# Design review: a minibinder against lipoprotein LpqH

The binder covered a face of β-strands and adjoining loops on LpqH, a lipoprotein from Mycolicibacterium. The surface was rich in glycine, serine and threonine, with scattered hydrophobic and charged side chains.

Target sequence: MRTGSALAVVASGAVLLSAACTRHPAPAPPPPAPPPPAVAPAPVLATDLPPGQAQLIVNGRDAGPLGPVVCSHRDGFSRYTIGETSLGVTVVITDDDVPSVRSVTIGDAGGVSIGYDADVSEDPPKASRNGDTLTVTGAGDGTDSTNPAHIVPTTYALAVTCPV

Starting binder, 82 residues: NNKVRLQFFFYVQLEDGIYHPLHLVVDIDGDIANVKLKDGDGDLLYEMDMSSKDFYETPDGSKSFEDFMKKMIKLLEEHARQ

Backbone model:
């Protein structure tokens, strides 16, 4: 299966047209160089969260505050729904001691959407529990929120604890 | 093996005011793209065939894909009413 290569043709045209259409005036002096960026510590996924809390890391960046956590259990599956907006996260796993991931949907995190579906996706994410906290880590081809035809290699790490 | 599979994961707000997770699967085999729309539990909501050229030859792929996504959302809204 070839992902991303079907969409590569789309990405390059608009940039060239902008450059070609503009005979700009004499260049302004360059702005002062920005200070070197401070090295931020890499976020670490929590493995023990209070009830009703969740953490999402996408491409090594913490997604920040997530919305409310809702959990349900039906027919041998556990469903974790986080957030009430288009920036939501949904995870469905088996209720086994060693859980299997059936689906992941991450709606828009840091400009990228990504997921997994056991029926059709490759590279299943890994799920594990530490007490009441579920962790899910995975990787795949994400979709750029500003250009859905643009495929972005993406990693994600989620931790979630159901509310009491 | 000349098949290409694309997958898109997103949320859409339906008439109930709630955002619903969706999964769109596009299987391209030559001139035909088979498109499946699934819910967050993996259940198939809708399936259709369309021209694969909508994914390869659109000079502004965002326009062609944007129109496709609007159509899929509209079809999902019709299914949700049933």

In the starting model, the binder's first two strands lay against this face. Binder K38 formed salt bridges with target D117 and D119, binder D41 paired with target R79, and the second helix reached target P148. All structures and binding outcomes here were computed, and none was measured. Each variant was made by mutating the running best binder, initially the starting design.

## 1. L6->V

Binder L6, in the first strand, had no steady contact with the target. Were the binder to take on L6->V, the predicted result would be a large loss of binding. The variant could not be placed reliably. Contacts did not explain this, though a shorter side chain may have disturbed the binder's own packing.

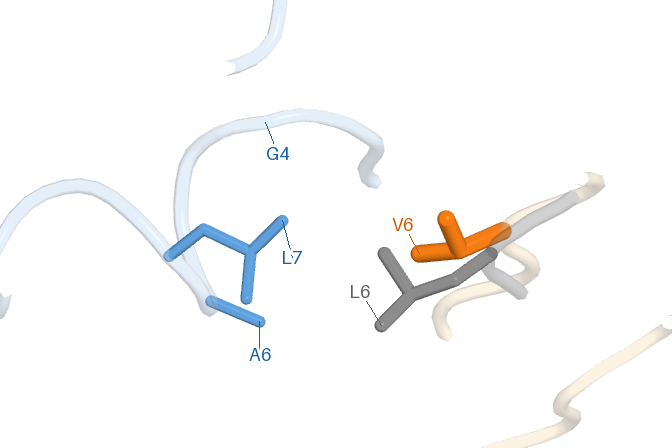
L6->V laid onto the earlier pose, with the old side chain in gray, the new one in orange and target G4, A6 and L7 in blue. Only one of the repeated predictions is pictured each time, with dashes for its possible hydrogen bonds; a bond that most other predictions lack is treated as absent in the text.

## 2. F8->N

Binder F8, also in the first strand, rested against target T143. In the prediction, F8->N likely disfavored complex formation, and strongly so. No dependable binding mode emerged, suggesting that a small polar amide could not replace the ring's packing surface.

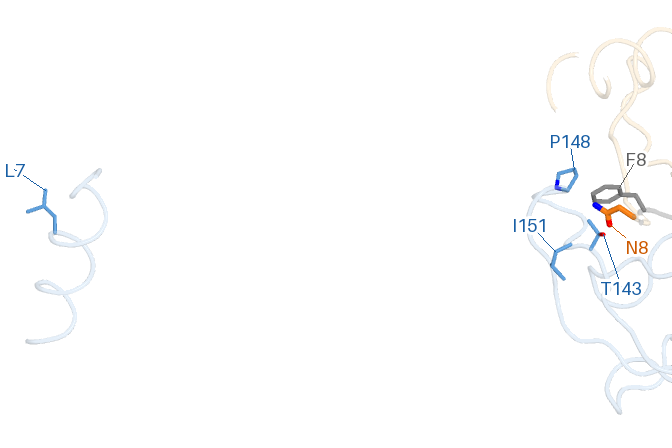
F8->N with target L7, T143, P148 and I151.

## 3. F8->P

This variant put proline in place of the same ring beside target T143. Due to F8->P, the modelled interaction was severely undermined, and the binder's position became uncertain. Loss of the ring may explain both results at this position. Proline also lacks the backbone NH used in strand pairing.

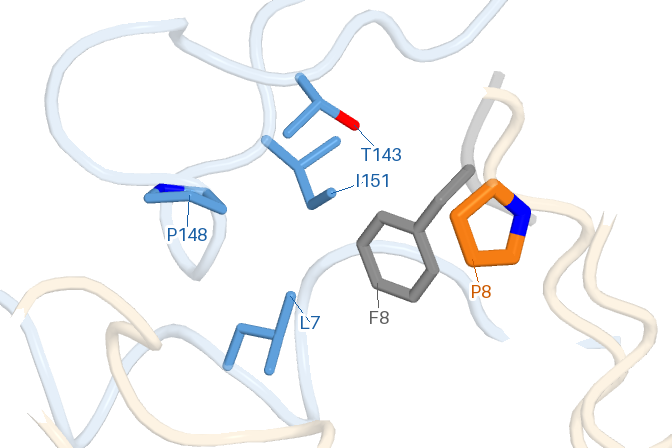
F8->P laid onto the earlier pose, with target L7, T143, P148 and I151.

## 4. N1->R

Binder N1, at the amino terminus, made no lasting target contact. Benchmarked against the running best, the N1->R variant ranked far lower for predicted binding. It gave no trustworthy pose, and the contacts offered no explanation.

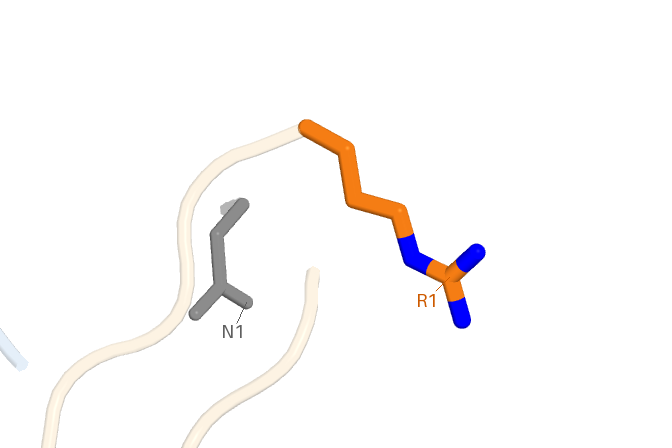
N1->R, with no target residue close enough to be drawn.

## 5. F8->N + Y11->Q + G40->T

Binder F8 touched target T143, and the backbone of binder G40, in a loop, hydrogen-bonded to target S103. Binder Y11, in the first strand, lay against target S86, G88, T105 and G107 and hydrogen-bonded to T90 and the backbone of V89 and T90. Were the binder to take on all three mutations, a large loss of binding would be expected.

The new contacts could not be assigned. F8->N had already done comparable harm alone, so the result said little about the other two mutations.

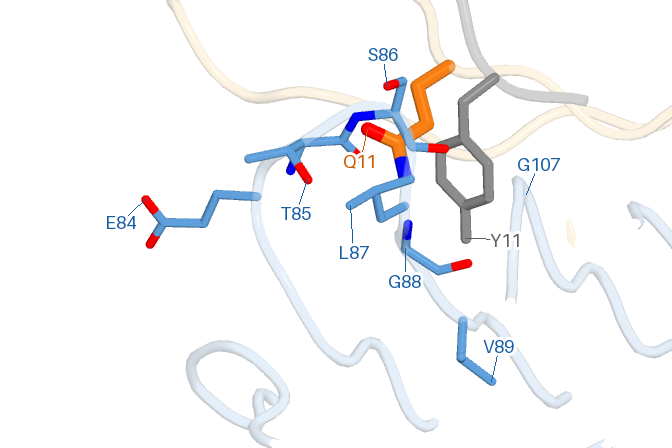
Y11->Q laid onto the earlier pose, with target E84 through V89 and G107.

## 6. F10->T

Binder F10, in the first strand, only grazed target T105. According to the model, F10->T likely disfavored complex formation by a wide margin. No credible placement was found. So faint a contact hardly explained the loss, and an effect on the binder's fold remained a conjecture.

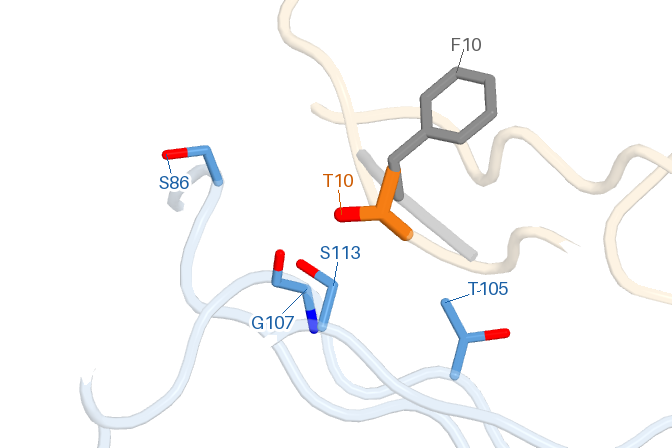
F10->T laid onto the earlier pose, with target S86, T105, G107 and S113.

## 7. F9->W + Y19->I + Y56->V

Binder F9, in the first strand, covered target I114, G115 and Y116, while binder Y19, in the second, met target T85 and S86. Binder Y56, in the first helix, had no regular target partner. Due to these mutations together, the predicted interaction was badly undermined.

The pose was too uncertain to read. Tryptophan may have been too bulky, or the smaller residues may have removed useful packing, but their effects could not be separated.

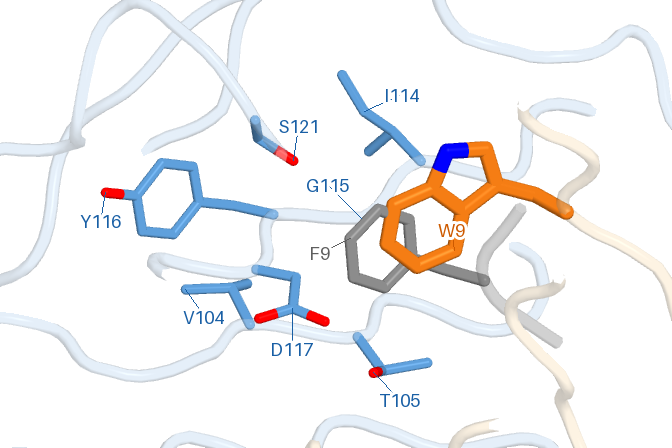
F9->W with target V104, T105, I114 through D117 and S121.

## 8. H23->M

Binder H23, in the second strand, sat against target D117 and hydrogen-bonded to it. Benchmarked against the running best, still the starting design, the H23->M variant ranked far lower for computed binding. The model settled on no reliable arrangement, plausibly because methionine's side chain cannot donate a hydrogen bond to the carboxylate.

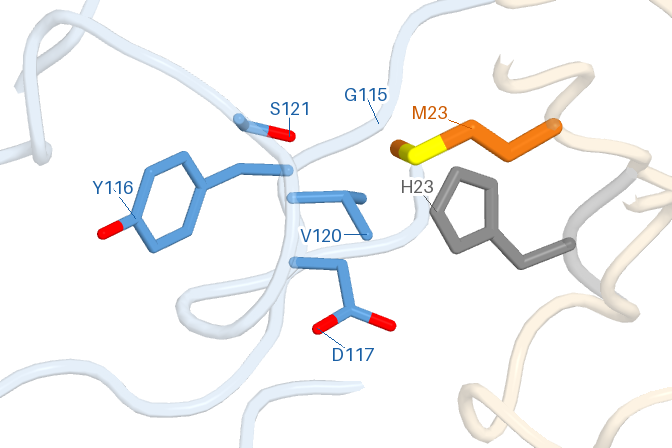
H23->M with target G115, Y116, D117, V120 and S121.

## 9. Y11->F + F65->L

Binder Y11 packed around target G88 and T105 and hydrogen-bonded to V89 and T90. Binder F65, in the second helix, leaned on target P148. Were the binder to take on Y11->F + F65->L, the predicted result would be an improvement in binding. This variant became the running best.

The pose shifted. Binder F11 lost the hydrogen bonds but lay against target S86, G88, V89, T105 and G107. Binder L65 kept the contact with target P148, and binder Y19 reached target E84. The hydroxyl appeared dispensable, perhaps because its bonds barely repaid the cost of removing it from water, although neither mutation was tested alone.

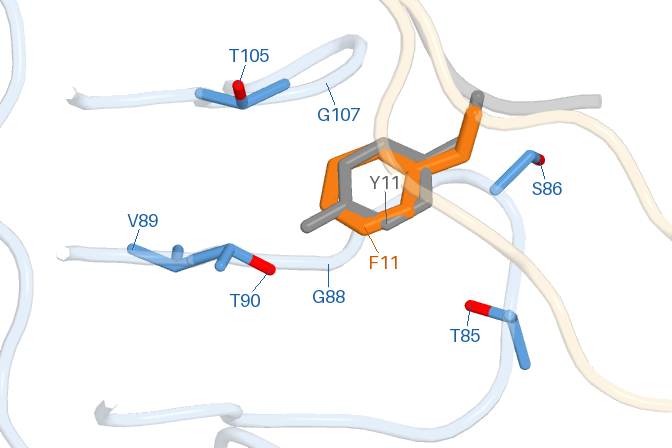
Y11->F with target T85, S86, G88, V89, T90, T105 and G107.

## 10. F10->G + K36->R + D54->E

Binder F10 still just brushed target T105. Binder K36, in the third strand, and D54, in the first helix, had no steady target contacts. As modelled, the combination likely favored complex formation, and all three mutations were carried forward.

In a shifted pose, binder G10 and R36 made only marginal contact with target T105 and V120, respectively. Binder F9 gained packing against target D117, while binder Q7 and H23 lost theirs with target V120, and binder Y19 left target E84. The benefit may have come from this reseating, and no single mutation could be credited. Position 10 evidently did not need a ring in this background, so lost bulk was a doubtful explanation for F10->T.

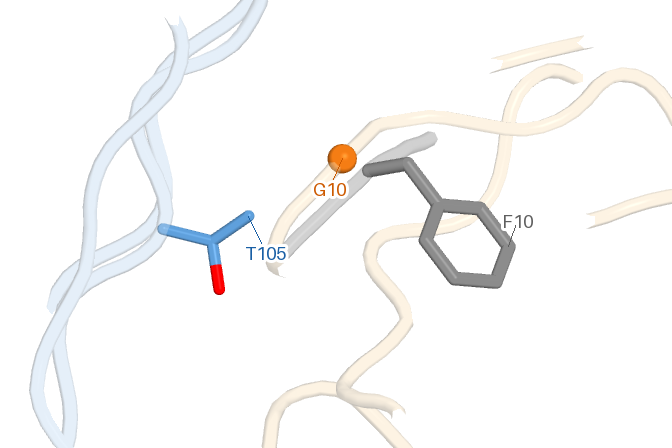
F10->G with target T105.

## 11. G42->Y + K63->L + L65->M

In the binder's loops, G42 lightly touched target R102, D117 and D119, and K63 skimmed target T146. Binder L65 now rested on target T143 and S145, with a backbone-to-backbone hydrogen bond to S145. Due to the three mutations, the computed interaction was undermined, and they were not kept.

Binder Y42 packed against target S103 and D117 and hydrogen-bonded to T105 and the V104 backbone. However, the pose moved and binder G40 lost its bond to target S103. Binder L63 had no stable contact, and binder M65 met target P148 instead of T143 and S145. The lost backbone bonds may have outweighed the tyrosine's new contacts.

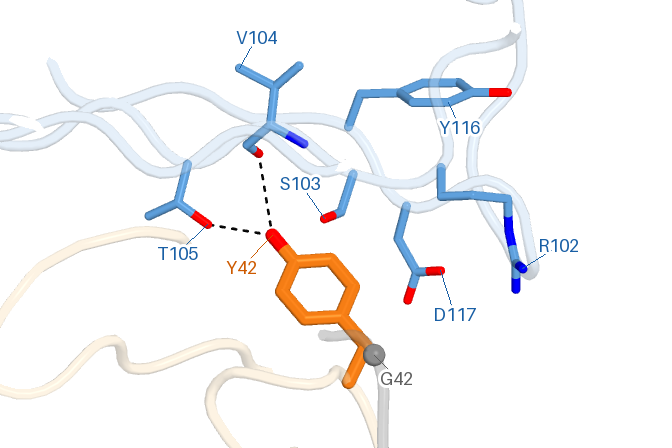
G42->Y with target R102 through T105, Y116 and D117.

## 12. F11->I

Binder F11 spanned target S86, G88, V89, T105 and G107. Benchmarked against the running best, the F11->I variant ranked far lower for predicted binding.

Isoleucine retained target G88, V89 and T105 but missed S86 and G107. As the pose shifted, binder R5 lost its hydrogen bond to the target V120 backbone, binder F8 left target T143, and binder Y19 traded target S86 for E84. A short, branched side chain probably could not cover this glycine-rich patch as a flat ring did.

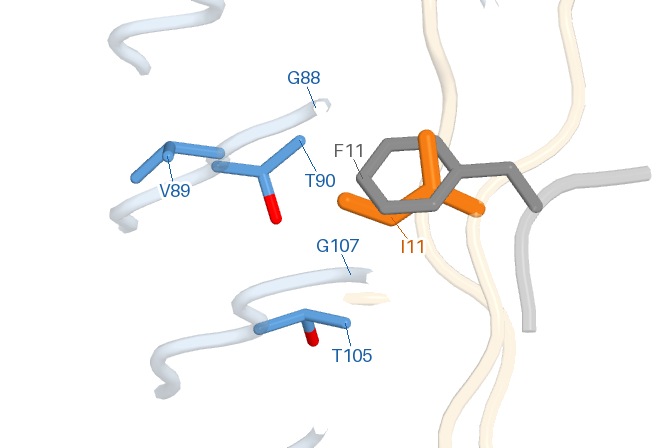
F11->I with the old binder laid onto the new pose, beside target G88, V89, T90, T105 and G107.

## 13. F9->T

Binder F9 lay along target I114, G115, Y116 and D117. The prediction indicated that F9->T likely disfavored complex formation to a large degree. No convincing pose remained. Glycine leaves a strand's backbone exposed to a flat ring, and threonine was probably too small to cover the stretch around target G115.

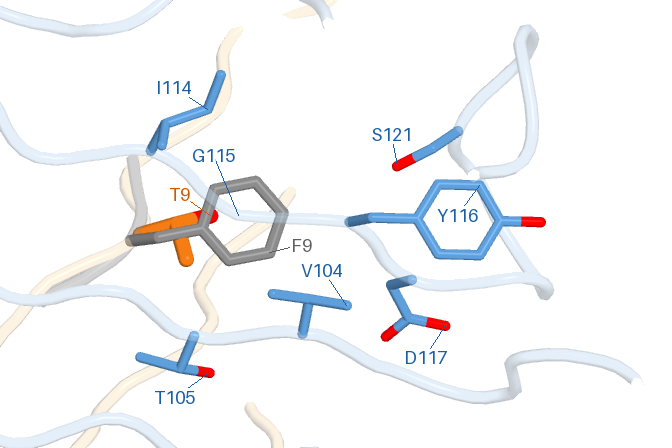
F9->T with target V104, T105, I114 through D117 and S121.

## 14. F11->R

Arginine replaced the binder ring that covered target S86, G88, V89, T105 and G107. Due to F11->R, the predicted interaction was undermined, though less severely than with isoleucine.

Binder R11 packed against target G88, V89 and T105 and hydrogen-bonded to the backbone of I82, G83, T85 and V89. Binder Q7, H23 and K38 gained contact with target V120. Arginine's long side chain may have partly substituted for the ring, without its bonds offsetting the lost coverage and the cost of burying a charge.

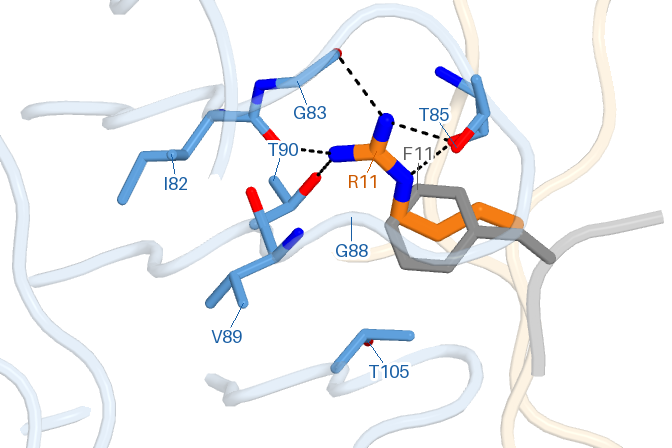
F11->R with target I82, G83, T85, G88, V89, T90 and T105.

## 15. P59->L

Binder P59, in the first helix, scarcely reached target P148. Benchmarked against the running best, the P59->L variant ranked higher for modelled binding and replaced it.

Binder L59 settled against target P148 and A149. Binder F8 moved from target T143 to P148, and binder F9 gave up target D117. Leucine probably extended the hydrophobic packing around this target loop, and removing proline may also have suited the helix.

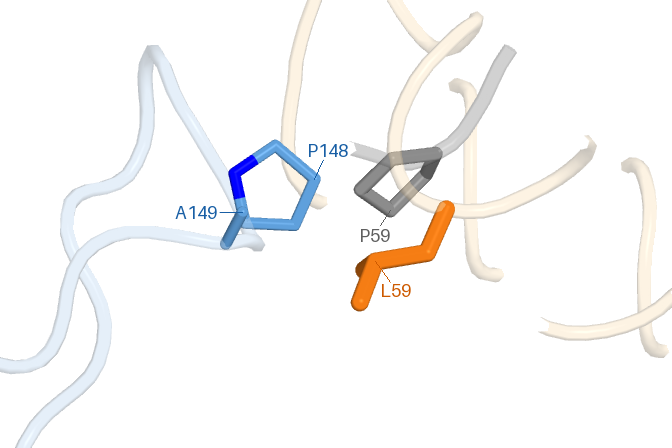
P59->L with target P148 and A149.

## 16. Q13->E + E54->D + D60->N

Binder Q13, in the first strand, and E54, in the first helix, had no persistent target contacts. Binder D60, in the same helix, grazed target A149. Were the binder to take on these mutations, little or no change in binding would be expected, so the running best was retained.

Binder N60 still only brushed target A149, and binder E13 and D54 found no steady partners. These conservative changes were probably too peripheral to matter.

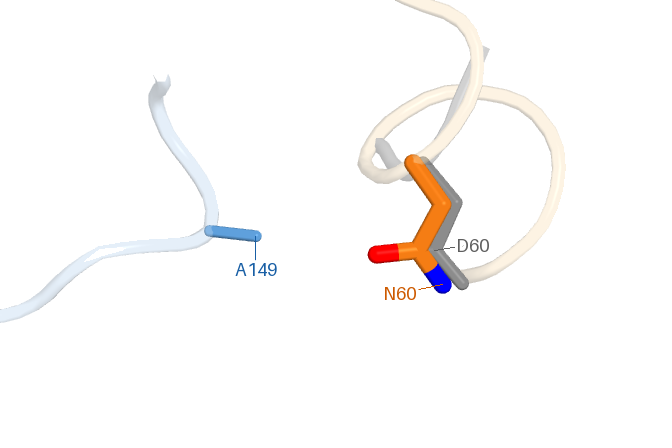
D60->N with target A149.

## The best design and what the predictions favored

The best design overall was variant 15, carrying F10->G + Y11->F + K36->R + D54->E + P59->L + F65->L. It ranked far above the start for predicted binding, and its interface was modelled with confidence.

Final sequence: NNKVRLQFFGFVQLEDGIYHPLHLVVDIDGDIANVRLKDGDGDLLYEMDMSSKEFYETLDGSKSLEDFMKKMIKLLEEHARQ

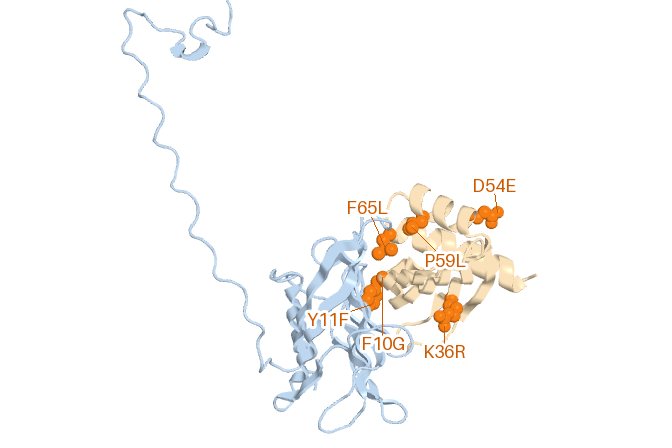
The whole final complex, with the target in pale blue, the binder in pale orange and side chains that differ from the start as orange spheres.

The predictions favored flat rings over the target's glycine-bearing strands: binder F9 on target I114 through Y116, and binder F11 around target G88 and T105. At the target's P148 loop they favored a hydrophobic cluster of binder F8, L59, L65 and F68. Leucine at 59 was the only gain traced to a single mutation.

Polar contacts complemented this packing, and histidine at binder position 23 was strongly preferred to methionine opposite target D117. The best model also had salt bridges from binder K38 and D41 to target D117 and R79, respectively. Hydrogen bonds linked binder R5 and Q7 to target V120 and S121, and the backbones of binder G40 and G42 to target S103 and R102. Apart from H23, none of these polar contacts was tested by mutating its residue alone.

The predictions argued against asparagine or proline at binder position 8, threonine at 9 or 10, and isoleucine or arginine at 11. Extra hydrogen bonds were no guarantee of a gain when existing contacts were lost. Positions outside the interface also called for care, since N1->R and L6->V each brought a large predicted loss.